# Editing an antibody Fv against CutA

The target was the cation tolerance protein CutA from the Parcubacteria group, and the sequence used may be one domain of it. The site covered two helical stretches and their adjoining loops.

Target sequence: MVLIYTTCRDTKEAVNLGTMILKERLASCVNLWPIQTIYHGKNEGELKNELEAVLMIKTMETKIADIEELISKHHSYAIPYIGAIDIRRFNRSYREWMTTVIKQ

The binder was a 226-residue antibody Fv.

Starting design: VH: EVKLLESGGGLVKPGGSLKLSCTASGIPLSGIFISWVRQIPEKRLEWVASISIRGKTYYPDSVAGRFTISRDNVRNILYLQMSSLRSEDTALYYCARSPYFDYWGQGTLVTVSS VL: DIVMTQAAFSNPVTLGTSASISCRSTKSILSSTGISFLYWYLQKPGQSPQLLIYQTDMLASGVPNRFSSSGSGTDFTLRISRVEAEDVGVYYCAQETKNLYTFGGGTKLEIK

Binder residues carry H: or L: for the heavy or light chain, numbered sequentially along each chain, and target residues have no prefix. One helical stretch of the site ran from K12 to E24, the other from A65 to H74, and the loops supplied R9, D10 and H75 through I79.

However plausible they look, all structures and binding effects here were computed, not measured. Each candidate was built on the best design so far, called the working design, and compared with it.

## The two helical stretches

Applied to the working design, L:D57→I disfavored predicted binding. This CDR-L2 aspartate had formed a salt bridge with K12, whereas isoleucine only grazed the lysine. L:I35 also lost contact with N16, while L:T33 gained a backbone hydrogen bond to K23. Leaving K12 without its charged partner was the likeliest cost.

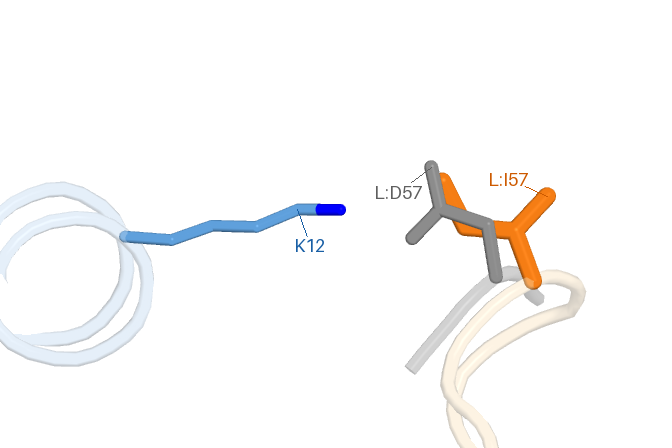
L:D57→I beside K12, with the old side chain gray, the new one orange and target residues blue. In every panel, a dashed line is a polar contact in that particular model; only those that persist from model to model count as bonds in the text.

With H:I53→H and L:F37→P together, the binder was predicted to underperform the working design by a wide margin. H:I53 in CDR-H2 had rested against E69, and L:F37 in CDR-L1 against M20 and H74. The candidate had no reliable placement on the target. Proline removes the aromatic ring and constrains the backbone, but neither edit could be blamed individually.

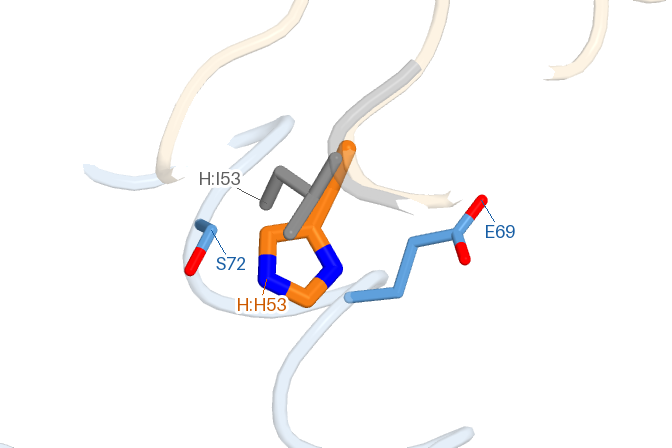
H:I53→H with target residues E69 and S72.

The computed effect of H:G31→V with L:S32→A was to reduce binding. Both sat at the rim: H:G31 in CDR-H1 brushed S72, as did the valine, and L:S32 in CDR-L1 brushed K23 and E24, while alanine reached only K23. Such faint contacts did not explain the loss.

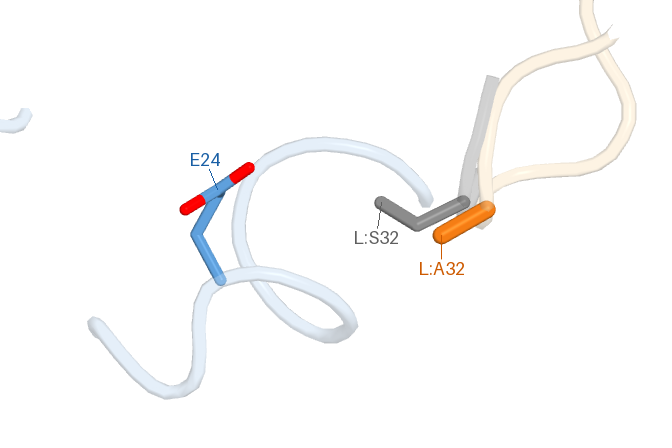
L:S32→A with target residue E24.

With H:G31→R and H:F33→E, binding was expected to be poorer. Arginine hardly met S72, much like the glycine. H:F33, also in CDR-H1, had lain against E69 and K73, and glutamate exchanged that packing for a salt bridge with K73. H:Y100 gained contact with S76, and L:Q55 a hydrogen bond to N16. The new charge pair may have been a poor substitute for the ring, though the arginine could also have contributed.

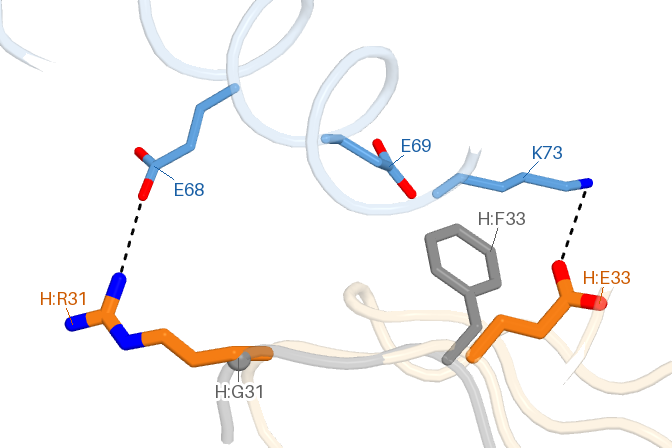
H:F33→E and H:G31→R with target residues E68, E69 and K73.

Given H:S52→R, the binder was predicted to bind about equally well. The CDR-H2 serine had been at the edge of E69, and arginine formed a salt bridge with it. H:R54 already paired with that glutamate, so a second positive partner perhaps had little to add.

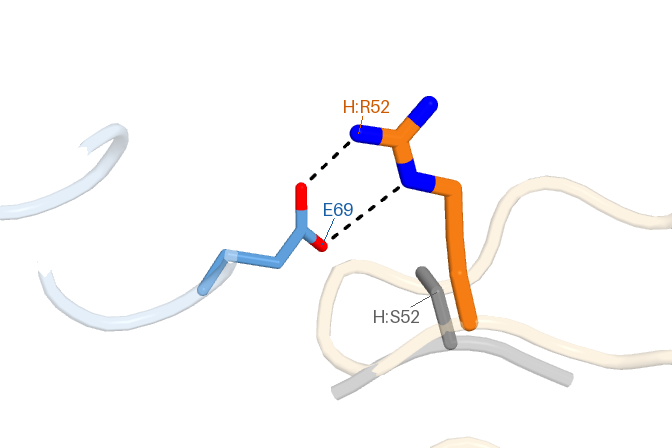
H:S52→R with target residue E69.

## The central side chains and the heavy-chain rim

Together, H:Y100→D and L:Y54→W strongly disfavored modelled binding. H:Y100 in CDR-H3 had packed against H74 and H75 and hydrogen-bonded to the H74 backbone, while the framework residue L:Y54 had hydrogen-bonded to R9. No dependable bound arrangement emerged. One edit replaced a ring with a small charged group, the other enlarged a ring and removed its hydroxyl, and either could have done the damage.

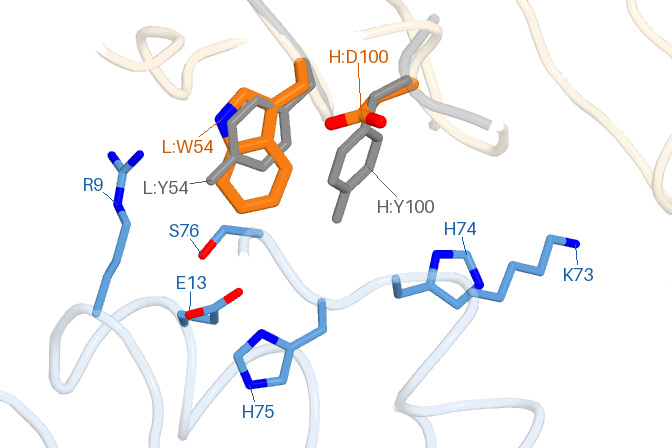
L:Y54→W and H:Y100→D laid onto the earlier design's pose, with R9, E13, K73, H74, H75 and S76.

The candidate carrying H:P99→G and L:F37→L was predicted to perform like the working design. Glycine in CDR-H3 kept only a trace of the proline's contact with K73. Leucine held on to H74 but not M20, and L:Q55 gained a hydrogen bond to N16. Neither original side chain seemed indispensable, although opposing effects could have cancelled.

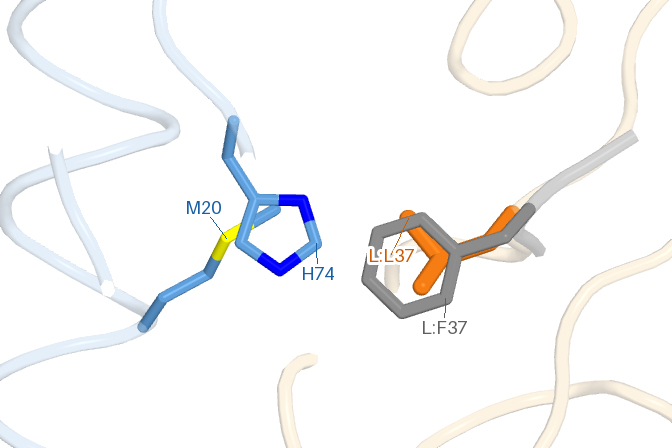
L:F37→L with target residues M20 and H74.

What L:Y54→D did to predicted binding was reduce it sharply. Aspartate might seem a natural partner for R9, but the candidate could not be placed on the target with any certainty. It is much shorter than tyrosine, so the position probably depended on the reach and shape that had brought a hydroxyl to the arginine.

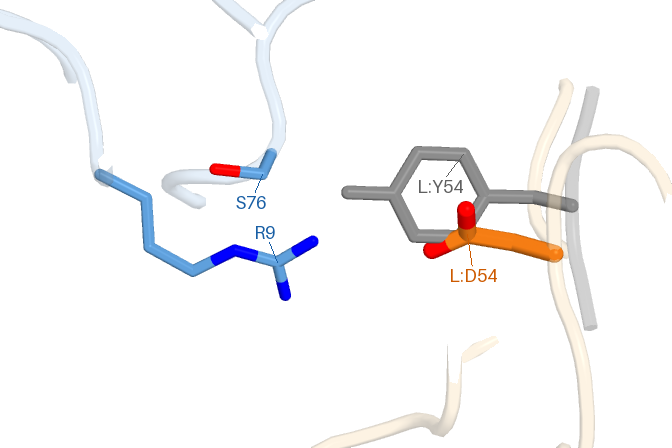
L:Y54→D with target residues R9 and S76.

With H:F33→M alone, binding was expected to be far poorer. The phenylalanine had spanned E69 and K73, and with methionine no convincing complex was obtained. Since glutamate here had also appeared in a weaker candidate, a flat, rigid ring seemed to suit the aliphatic parts of these long side chains better than a flexible chain did.

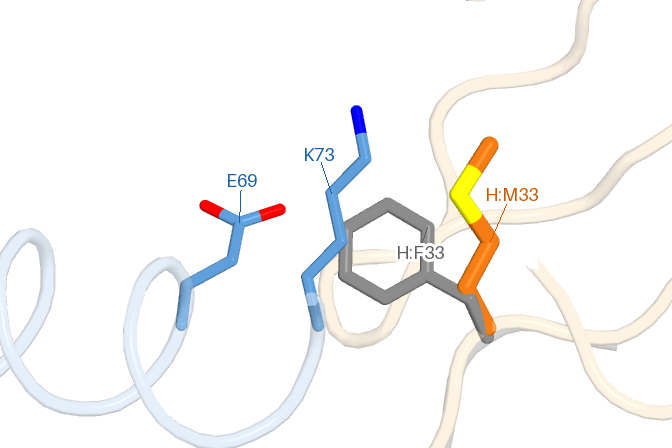
H:F33→M with target residues E69 and K73.

After H:I53→L, the binder was modelled to bind just about as well. Leucine leaned on E69 as isoleucine had. The two are equal in size and similarly hydrophobic, so the exact branching apparently mattered little.

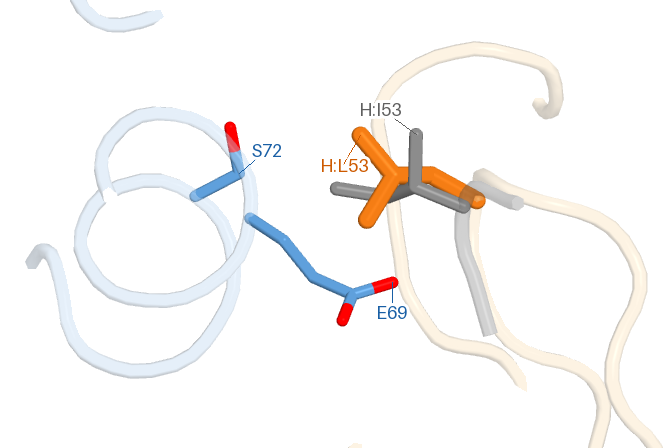
H:I53→L with target residues E69 and S72.

H:G26→H was binding-neutral in the prediction. Glycine and histidine at this CDR-H1 position both only skimmed I79, so the added ring presumably found little to engage. No edit had been carried forward, and the working design was still the starting sequence.

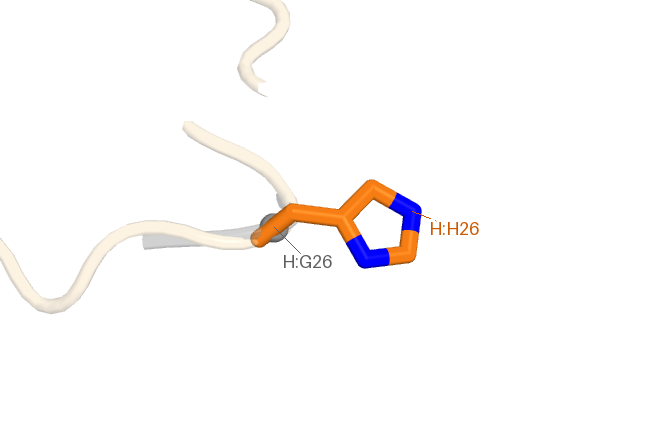
H:G26→H, with no target residue near enough to be drawn.

## CDR-L1 and CDR-L3

With L:T33→W, the binder was predicted to outperform the working design. Threonine in CDR-L1 had contacted M20 and K23. Tryptophan kept both, extended to E24 and H74, and hydrogen-bonded to E24, although L:I35 lost its contact with M20. The broad indole probably covered the patch around the methionine more fully. This edit joined the working design.

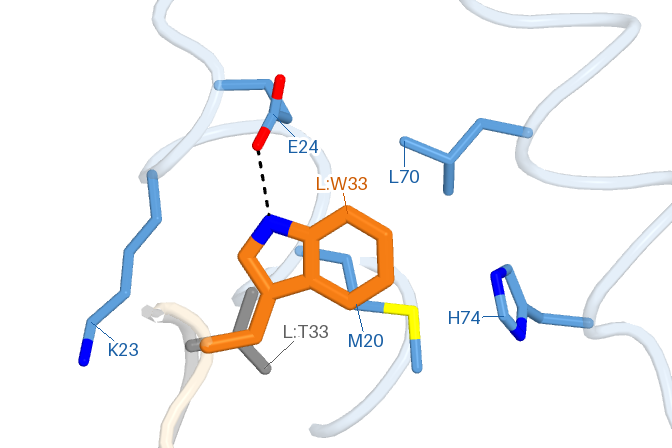
L:T33→W with target residues M20, K23, E24, L70 and H74.

The computed effect of L:G34→Y, next door, was to weaken binding. Tyrosine settled against K23, which glycine had scarcely reached, so the contacts did not account for the result. Glycine permits backbone angles that are costly for other residues, and the loop may have needed that freedom.

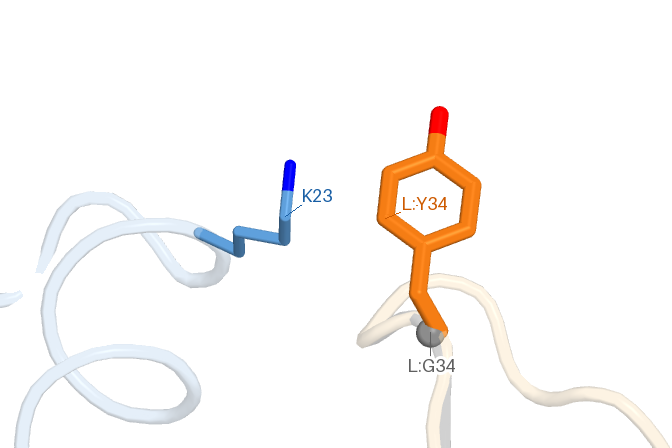
L:G34→Y with target residue K23.

With L:N99→A, binding was likely to be poorer, by prediction. The CDR-L3 asparagine had hydrogen-bonded to K73, while alanine made no lasting contact with the target, and H:I27 also lost touch with I79. The lysine seemed to benefit from this polar partner even with its salt bridge to L:E96 in place.

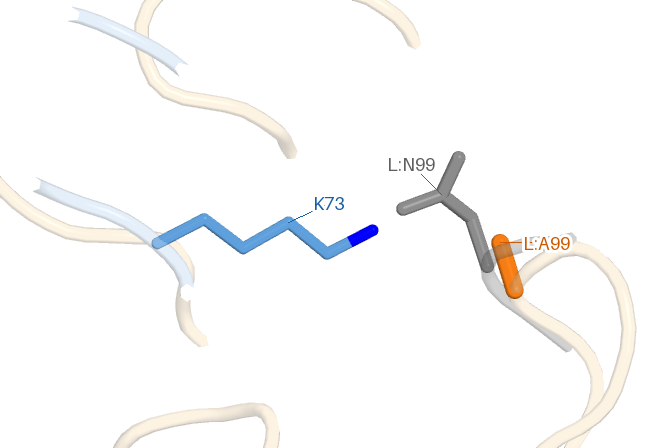
L:N99→A with target residue K73.

## H74, S76 and the neighboring helix

Given H:Y100→F, the binder was predicted to bind better. In the working design, tyrosine had contacted H74, H75 and S76 and hydrogen-bonded to the H74 backbone. Phenylalanine kept the packing and gave up the bond. The ring therefore seemed to be the useful part, and the hydroxyl may not have repaid the cost of shedding its water. The edit was carried forward.

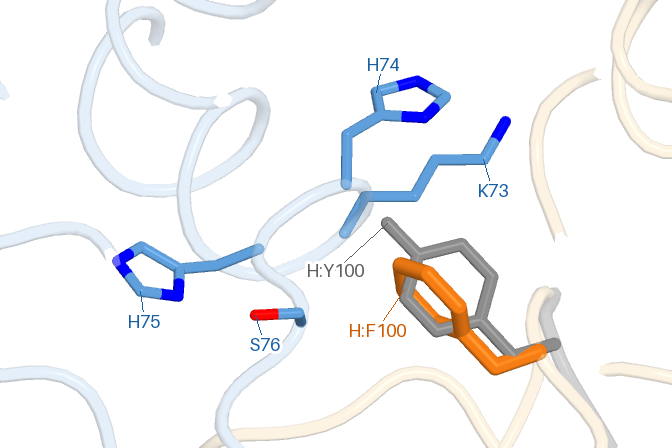
H:Y100→F with target residues K73, H74, H75 and S76.

Applied together, L:I35→N and L:Y101→H favored predicted binding. L:I35 in CDR-L1 had contacted N16, but asparagine had no persistent target contact, and neither did the old or new residue at L:101 in CDR-L3. The changes appeared nearby: L:W33 left E24 and H74 and gained N16 and T19, while L:Q55 formed a hydrogen bond to the H74 backbone. The benefit was probably indirect and could not be assigned to either edit. Both entered the working design.

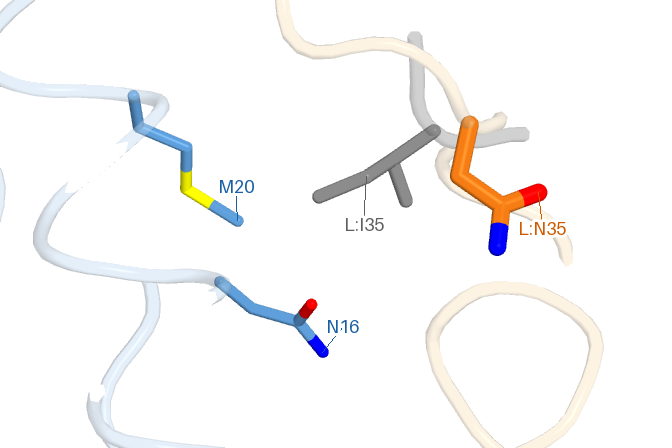
L:I35→N with target residues N16 and M20.

With L:Y54→T, the binder was predicted to fall far short of the working design. Tyrosine had hydrogen-bonded to R9 and by now also lay against S76. Threonine kept neither contact, and the bond from L:Q55 to H74 disappeared too. As with the earlier replacements, the combination of a ring and a far-reaching hydroxyl was missing, which plausibly explained the loss.

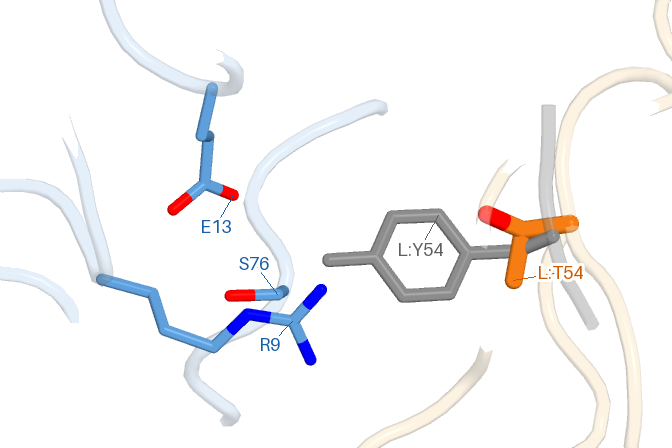
L:Y54→T with target residues R9, E13 and S76.

What H:P99→E did to modelled binding was reduce it. Proline had rested against K73, whereas glutamate contacted and hydrogen-bonded to H74, with no salt bridge to the lysine. Because glycine had been tolerated here in a paired edit, the trouble was more likely the added charge or length than the absence of proline.

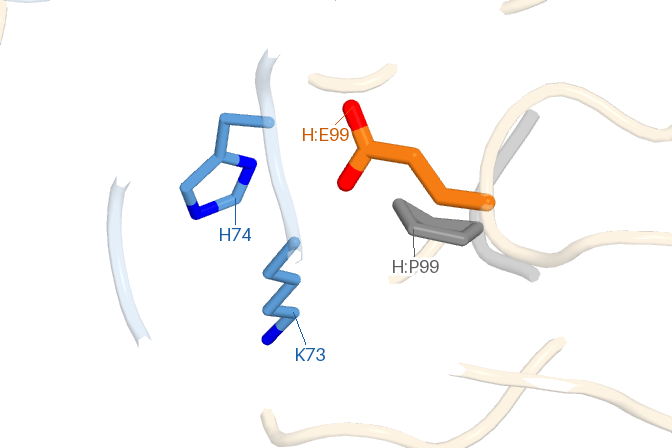
H:P99→E with target residues K73 and H74.

## The whole interface

The best design combined L:T33→W, H:Y100→F, L:I35→N and L:Y101→H. It was predicted to bind far better than the starting design, and its interface was modelled with confidence.

Final design: VH: EVKLLESGGGLVKPGGSLKLSCTASGIPLSGIFISWVRQIPEKRLEWVASISIRGKTYYPDSVAGRFTISRDNVRNILYLQMSSLRSEDTALYYCARSPFFDYWGQGTLVTVSS VL: DIVMTQAAFSNPVTLGTSASISCRSTKSILSSWGNSFLYWYLQKPGQSPQLLIYQTDMLASGVPNRFSSSGSGTDFTLRISRVEAEDVGVYYCAQETKNLHTFGGGTKLEIK

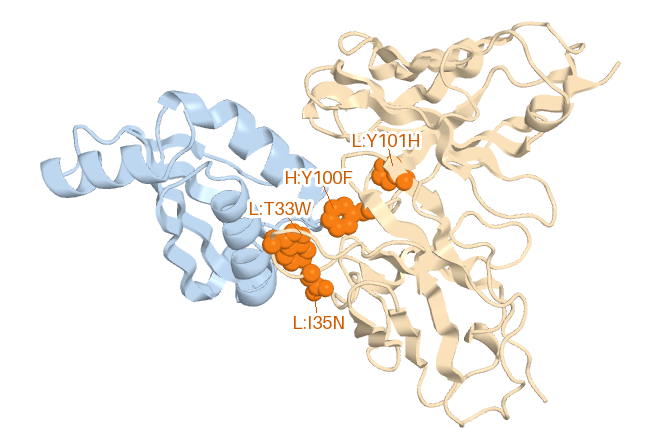
The whole final complex, with the target pale blue, the binder pale orange and side chains that differ from the start as orange spheres.

The predictions favored aromatic side chains at the main packing positions: H:F33 across E69 and K73, H:F100 against H74 through S76, and L:W33 over N16, T19 and M20. At L:54 they favored tyrosine specifically, reaching both R9 and S76. Leucine appeared acceptable at H:53 and, within a paired edit, at L:37.

They also favored keeping polar partners for the target's lysines, with the acidic L:D57 at K12 and the amide of L:N99 at K73. L:E96 at K73, H:R54 at D66 and E69, and H:I27, H:R97 and H:Y103 around A78 also carried the modelled interface, but were never edited.

The edits to avoid, on these predictions, were replacing H:F33 or L:Y54, removing those lysine partners, putting glutamate at H:99 and putting tyrosine in place of L:G34. An extra salt bridge or more bulk at the rim was no guarantee of a gain. The predictions favored well-fitted rings on the target's surface, with the existing polar pairs at R9, K12 and K73 left intact.